# Tuning a minibinder against a bacterial response regulator

The starting design is a minibinder of 83 residues that lays three helices against a response regulator from Bacteroidota, possibly just one domain of that protein. All the structures and binding effects described here come from computation, not experiment.

The target sequence: MIKKLLCIDDDVTTLMLIKMVTEKASFAKEVVVAMNGKEALAYYENLLNEPASKQADYPRLIFLDLNMPVMNGWEFLEEFVRTYLPQFPDTKVVILSSSANPVDKEKAKLYPIIIGYISKPITADLLKMLVKK

The starting binder: LFKMFKEVKELIKKGKDAPLMKRLYKQFEEAMDELELLIDQEDDSDDDEDDKEFRKKLKRLYNIISKINKKLKKALKKIEKSQ

Predicted starting complex, target first:
Amino acid sequence: MIKKLLCIDDDVTTLMLIKMVTEKASFAKEVVVAMNGKEALAYYENLLNEPASKQADYPRLIFLDLNMPVMNGWEFLEEFVRTYLPQFPDTKVVILSSSANPVDKEKAKLYPIIIGYISKPITADLLKMLVKK
Amino acid sequence: LFKMFKEVKELIKKGKDAPLMKRLYKQFEEAMDELELLIDQEDDSDDDEDDKEFRKKLKRLYNIISKINKKLKKALKKIEKSQ
Repeated sequence: MIKKLLCIDDDVTTLMLIKMVTEKASFAKEVVVAMNGKEALAYYENLLNEPASKQADYPRLIFLDLNMPVMNGWEFLEEFVRTYLPQFPDTKVVILSSSANPVDKEKAKLYPIIIGYISKPITADLLKMLVKK
Repeated sequence: LFKMFKEVKELIKKGKDAPLMKRLYKQFEEAMDELELLIDQEDDSDDDEDDKEFRKKLKRLYNIISKINKKLKKALKKIEKSQ
């Protein structure tokens, strides 16, 4: 069971499913939600202004949608790796995609923190496989 | 996330567009109940046919709920703009 999961997705239905599936699998103690890349970056910026004990409680896993308004998933990931990853170094990312885009799948290989690329909808069995690794 | 559905419920009670939003919200609740039951049925078996059928049912239900949520969101925005 991971301590904290950050889900970055603008789709209400996906977020609801993730919460239900993570609860069934006992996957995470806490699920934090951001509706776009900008909200997700604001979460980390606010966390930097917290005491060190709260900063240490950062999400170790991010579920990241690529297609979002305001700031898409790639824009978030690029800024996160550049600005926030040094302070939150144990962070890993799983991309959740509604379609298999070979360009996006190849691009994901360029980011060592991306540990998975999974088609929506997510299932409890997929989450259990992530924890075993 | 739950805040959107609280707002929908309040507008239904005040309700100029109550019949449409009421129908959509009821459809949403019924579909969410079905989704919860389906997720509870996800077995621990490694049977590939059971996994394939489960994922097919999950995908279909996910798409139904997504359509309802989009309609609710559009209806909510129209009411907010008109007020």

The binder's second helix runs along a target helix, with Phe28, Met32, Leu35 and Ile39 covering the target's Met16, Leu17 and Met20. Its third helix sets Leu58 against the target's Pro121, while Tyr62, Ile65 and Asn69 gather around the target's Thr13. In the acidic loop between these helices, Glu42 hydrogen bonds to the target backbone at Ala124 and Asp125, and Asp44 forms a salt bridge with the target's Lys128. Each mutant is built from the best design so far and compared with it.

Mutant 1. With serine in place of Asn69 and arginine in place of Lys70, predicted affinity goes down. Asn69, on the third helix, hydrogen bonds to the target's Thr13, whereas the shorter serine only grazes it, and the binder's Ser66 slips off that threonine too. Neither side chain at 70 keeps hold of the target. The looser grip on Thr13 may explain the drop in this setting, though the two changes are not separated.

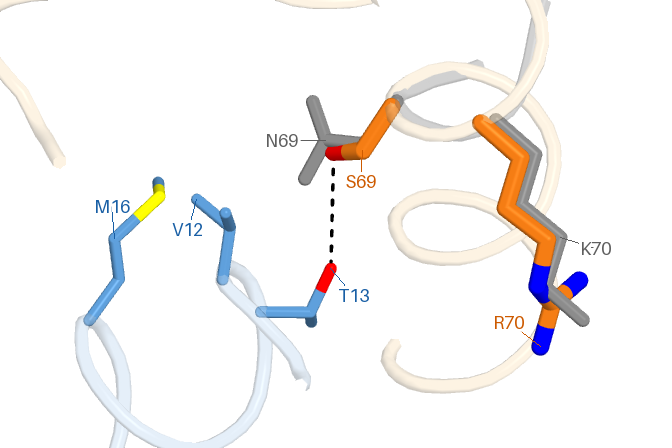
Serine in place of Asn69 and arginine in place of Lys70 near the target's Val12, Thr13 and Met16, with old side chains gray, new ones orange and target residues blue. Only one of the repeated predictions is pictured each time, with dashes for its possible hydrogen bonds; the text follows the consensus of the predictions, so the two can differ.

Mutant 2. Next to the starting design, a variant with phenylalanine in place of Leu35, histidine in place of Glu42 and valine in place of Ile65 is predicted to bind worse. Phe35 keeps the target's Met20 but loses Leu17, while Val65 still touches Thr13. His42 gives up glutamate's hydrogen bonds to the target backbone and merely brushes Lys24. A carboxylate is a good partner for backbone NH groups, so that loss could contribute.

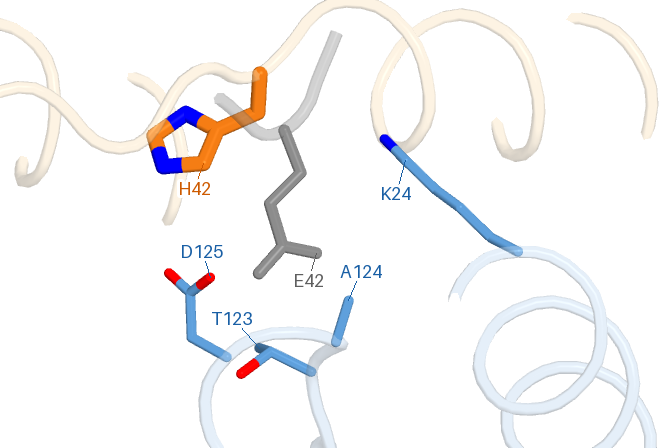
Histidine in place of Glu42, with the target's Lys24, Thr123, Ala124 and Asp125.

Mutant 3. Putting aspartate in place of Glu36, asparagine in place of Asp40 and aspartate in place of Ile65 is predicted to weaken binding greatly. The original residues meet the target's Met20, Lys24 and Thr13, respectively. The mutant cannot be placed reliably, so its contacts are unknown. Burying a charge where isoleucine sat is one possible cost.

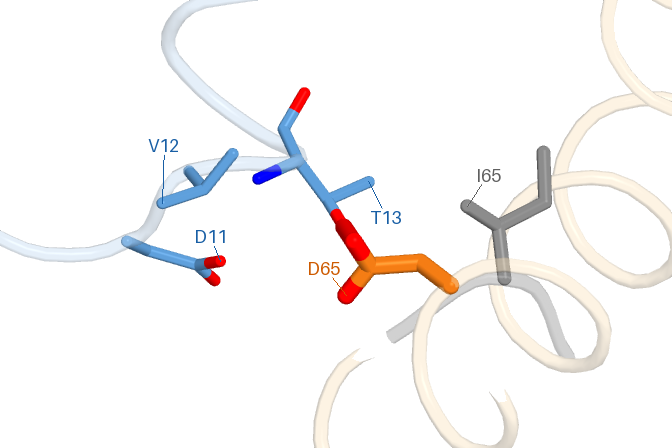
Aspartate in place of Ile65, with the target's Asp11, Val12 and Thr13.

Mutant 4. If the binder has valine in place of Ile39 and glycine in place of Ile65, it is expected to bind better. Val39, on the second helix, trades the target's Leu17 for Val21 and keeps Met20 and Lys24. Gly65 replaces a side-chain contact with a hydrogen bond from its backbone to the target's Thr13. The binder's Met32, Glu42 and Tyr62 also pick up contacts, although Phe5 and Ser66 give some up. Smaller side chains seem to let the helices settle closer, and both changes are carried forward.

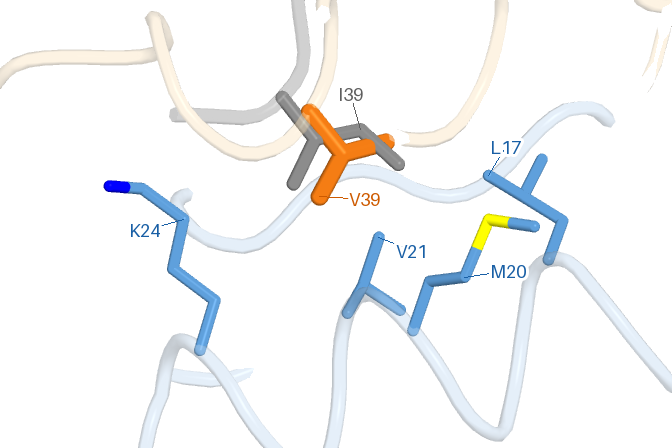
Valine in place of Ile39, with the target's Leu17, Met20, Val21 and Lys24.

Mutant 5. With asparagine in place of Val39, asparagine in place of Glu42 and lysine in place of Ser66, predicted affinity falls sharply. No dependable arrangement of the complex emerges. Val39 had filled a greasy patch, Glu42 had held the target backbone, and Ser66 had hydrogen bonded to the target's Asp11 and Thr13. A polar amide in that patch, a shorter reach at 42 or crowding at 66 could each be responsible.

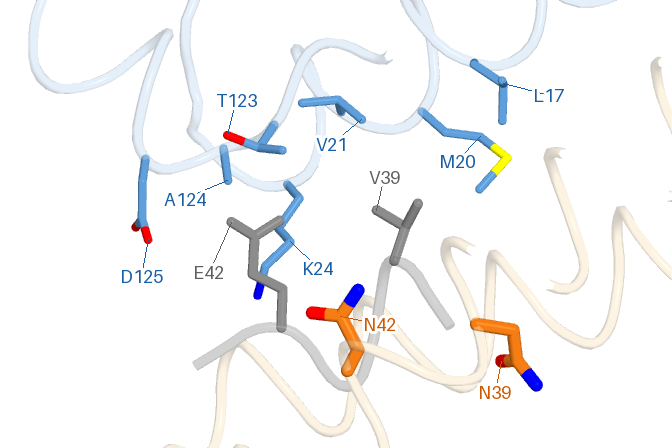
Asparagine in place of both Glu42 and Val39, with the target's Leu17, Met20, Val21, Lys24 and Thr123 through Asp125.

Mutant 6. Next to the best design so far, the variant with only phenylalanine in place of Leu35 is predicted to bind far worse. Both side chains touch the target's Leu17 and Met20, so the contacts do not explain the drop. Perhaps the rigid ring fits poorly in a space that suits leucine.

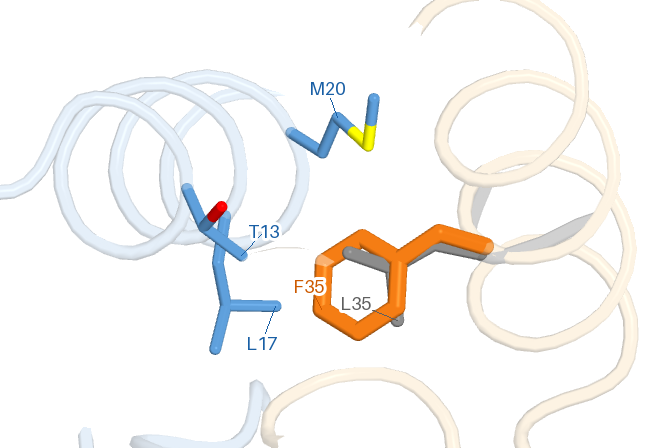
Phenylalanine in place of Leu35, with the target's Thr13, Leu17 and Met20.

Mutant 7. Using glutamate in place of Asp44 and asparagine in place of Lys59 has little effect on predicted binding. Glu44 preserves the salt bridge to the target's Lys128 and no longer sits close to the like charge of Asp125. Asn59 rests against the target's Pro121, as lysine did. Both positions appear to have some latitude, but neither change is kept.

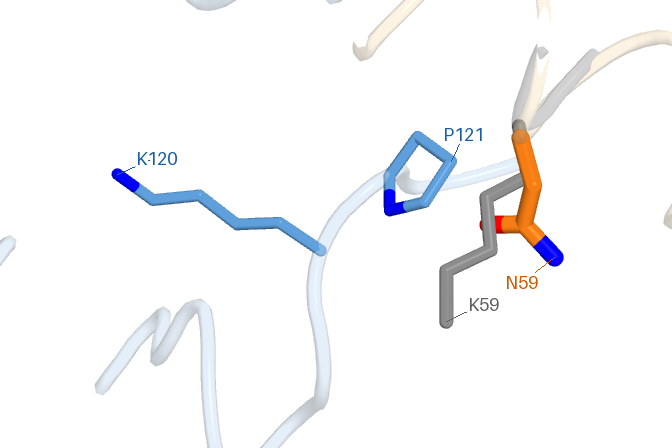
Asparagine in place of Lys59, with the target's Lys120 and Pro121.

Mutant 8. If the binder has proline in place of Asp43 and phenylalanine in place of Tyr62, it is expected to bind about equally well. Loop position 43 goes from skimming the target's Asp125 to making no lasting contact. Phe62 lacks the hydroxyl that bonded to the target's Thr14, but keeps the ring's contacts and adds Leu17. Elsewhere, the hold on the target's Lys24 loosens and Asn69 loses its bond to Thr13. Gains and losses may cancel, and the pair is set aside.

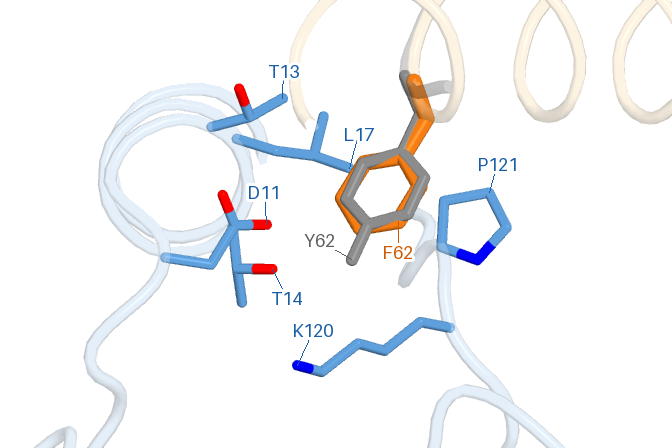
Phenylalanine in place of Tyr62, with the target's Asp11, Thr13, Thr14, Leu17, Lys120 and Pro121.

Mutant 9. With serine in place of Asn69 and nothing else, predicted affinity goes up. Both residues hydrogen bond to the target's Asp11 and Thr13, so no new partner accounts for the gain. In mutant 1, serine hardly reached Thr13, but that binder still had Ile39 and Ile65, and also carried Arg70. Glycine at 65 may now bring the helix close enough for the shorter side chain. Ser69 is carried forward.

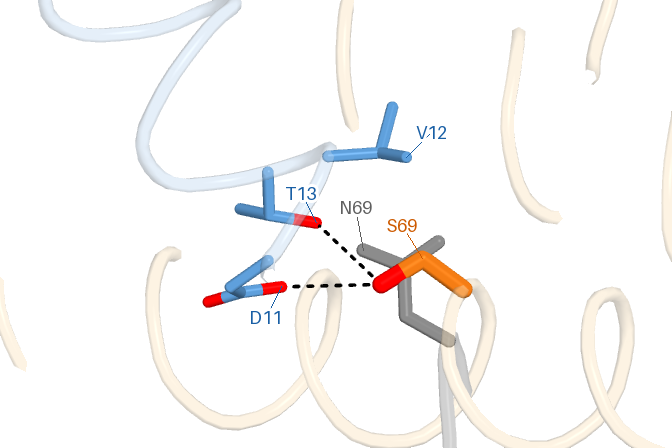
Serine in place of Asn69, with the target's Asp11, Val12 and Thr13.

Mutant 10. Next to the best design so far, a variant with phenylalanine in place of Leu58 and arginine in place of Lys70 is predicted to bind worse. Leu58, on the third helix, leans on the target's Pro121, and the ring extends to Leu17 and Thr123 as well. Meanwhile the binder's Leu35 comes off the target's Met20. Position 70 again makes no stable contact.

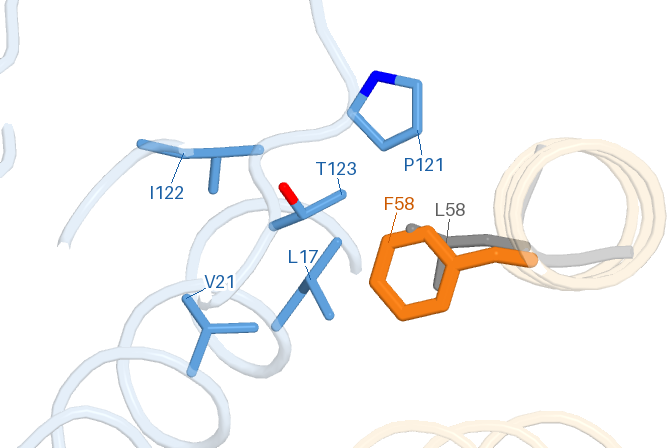
Phenylalanine in place of Leu58, with the target's Leu17, Val21, Pro121, Ile122 and Thr123.

Mutant 11. On its own, phenylalanine in place of Leu58 is predicted to weaken binding. The ring makes the same extra contacts, and Leu35 again parts from the target's Met20. A new salt bridge from the binder's Asp43 to the target's Lys128 does not make up the difference. The drop therefore needs no help from Arg70, and the ring probably wins its contacts by disturbing the packing next door.

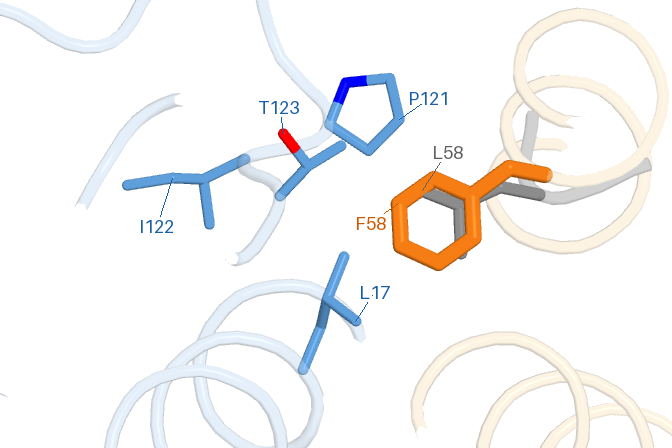
Phenylalanine in place of Leu58, with the target's Leu17, Pro121, Ile122 and Thr123.

Mutant 12. If the binder has glycine in place of Glu36, glutamate in place of Val39 and tryptophan in place of Asp40, it is expected to bind far worse. These second-helix positions had covered the target's Met20, Val21 and Lys24, and the mutant finds no convincing seat. Glycine removes a contacting side chain, glutamate brings charge to a hydrophobic patch and tryptophan adds bulk, so the cause cannot be singled out.

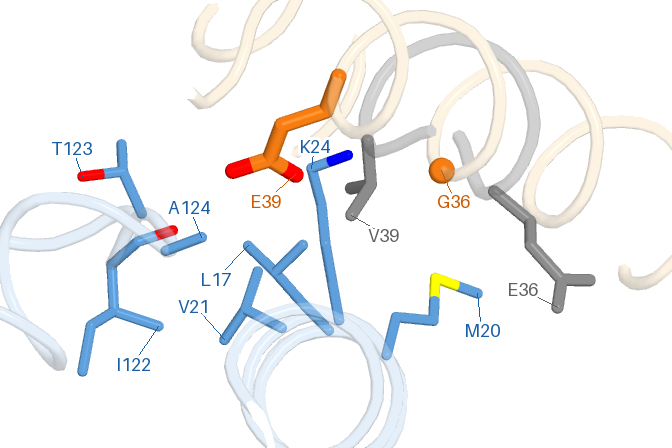
Glutamate in place of Val39 and glycine in place of Glu36, laid onto the earlier design's pose near the target's Leu17, Met20, Val21 and Lys24.

Mutant 13. With isoleucine in place of Val39, restoring the original residue, predicted affinity drops steeply. Valine nestles among the target's Met20, Val21 and Lys24, but with one more carbon the binder's position becomes uncertain. The starting design accommodated isoleucine, so the problem seems to depend on context: the fit with Gly65 and Ser69 may leave no room for it.

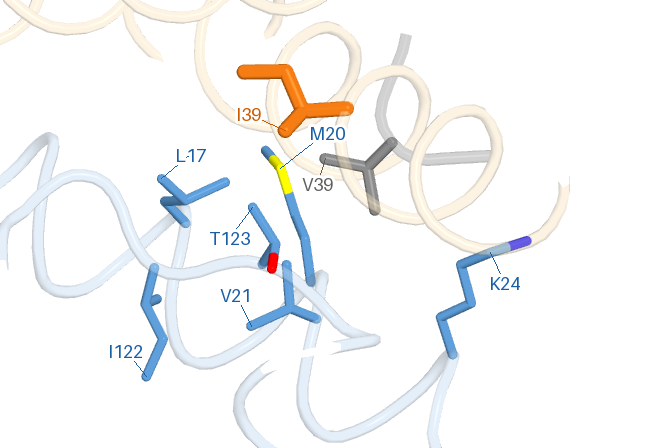
Isoleucine in place of Val39, laid onto the earlier design's pose near the target's Leu17, Met20, Val21 and Lys24.

Mutant 14. Next to the best design so far, a variant with isoleucine in place of Leu1, tyrosine in place of Lys59 and methionine in place of Gly65 is predicted to bind far worse. Ile1 gains the target's Leu15 and Lys19, though the binder's Phe2 loses Leu15, and Tyr59 stays on Pro121. Met65 keeps the backbone bond to the target's Thr13 and presses a side chain against it. Met32 then loses Thr13 and Ser69 loses Asp11, which suggests, without isolating the cause, that methionine props the interface open.

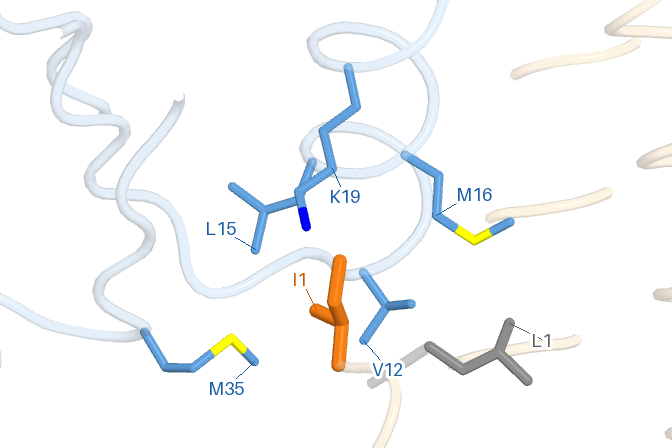
Isoleucine in place of Leu1, with the old binder laid onto the new pose near the target's Val12, Leu15, Met16 and Lys19.

Mutant 15. Combining phenylalanine in place of Leu35, isoleucine in place of Val39 and isoleucine in place of Phe54 is predicted to weaken binding severely. Phe35 swaps the target's Met20 for Pro121, Ile39 retains only Val21, and position 54 loses its faint touch on Thr123. The second helix finds some new contacts, but the backbones of Asp40 and Glu42 release the target's Lys24. The first two changes were each costly alone, and the extra bulk appears to shift this helix.

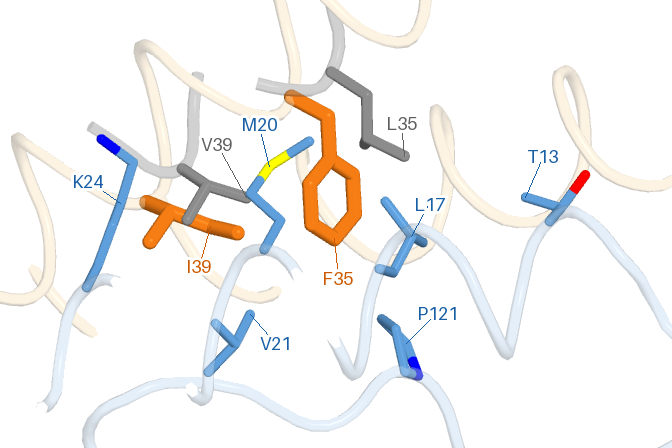
Isoleucine in place of Val39 and phenylalanine in place of Leu35, with the target's Thr13, Leu17, Met20, Val21, Lys24 and Pro121.

Mutant 16. If the binder has histidine in place of Phe28, phenylalanine in place of Tyr62 and glutamate in place of Lys73, it is expected to bind better. His28 exchanges hydrophobic contact with the target's Val12 and Met16 for a hydrogen bond to Thr13. Phe62 drops tyrosine's bonds to the target's Asp11 and Thr14 and gains Leu17. Glu73 gives up lysine's salt bridge and hydrogen bond to the target's Asp10. The new bond and the greasier ring may outweigh these losses, but no change can be credited alone. All three are kept.

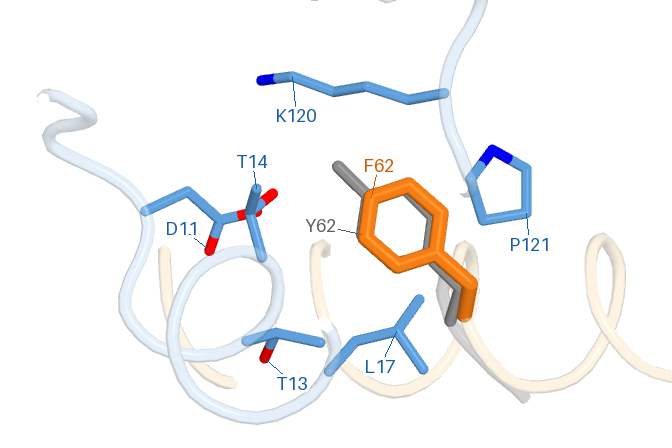
Phenylalanine in place of Tyr62, with the target's Asp11, Thr13, Thr14, Leu17, Lys120 and Pro121.

Mutant 16 is the best design overall, carrying His28, Val39, Phe62, Gly65, Ser69 and Glu73. It is predicted to bind far better than the starting design, and its interface is modelled with confidence.

The final sequence: LFKMFKEVKELIKKGKDAPLMKRLYKQHEEAMDELELLVDQEDDSDDDEDDKEFRKKLKRLFNIGSKISKKLEKALKKIEKSQ

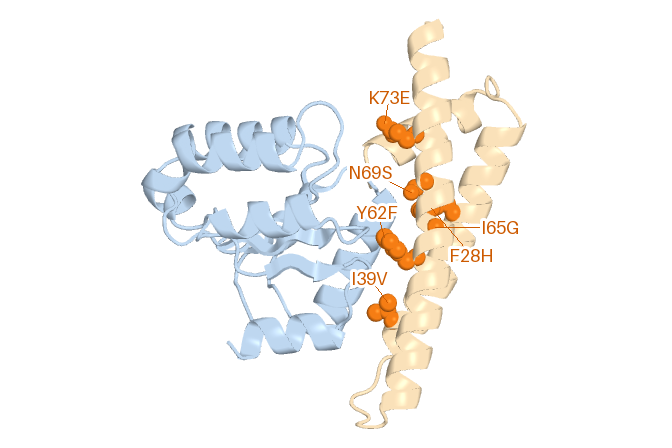
The whole final complex, with the target pale blue, the binder pale orange and the side chains that differ from the start as orange spheres.

For this target, the predictions favor modestly sized hydrophobic side chains over its Leu17, Met20, Val21 and Pro121: leucine at binder positions 35 and 58, and valine at 39. The binder's Phe2, Phe5 and Met32 cover the target's Met16, and an aromatic ring at 62 spans from Thr13 to Pro121, apparently without needing a hydroxyl.

Around the target's Asp11 and Thr13, the favored design uses glycine at 65 and hydrogen-bonding partners in Ser66, Ser69 and His28. At the other end, it keeps Glu42 against the target backbone and an acidic residue at 44 facing Lys128, though several of these preferences rest on combined changes.

The clearest things to avoid are phenylalanine at 35 or 58 and, once Gly65 and Ser69 are present, isoleucine at 39. Polar or charged residues at 39 and a side chain restored at 65 are also suspect. On this surface, the predictions tend to reward a close fit more than added bulk.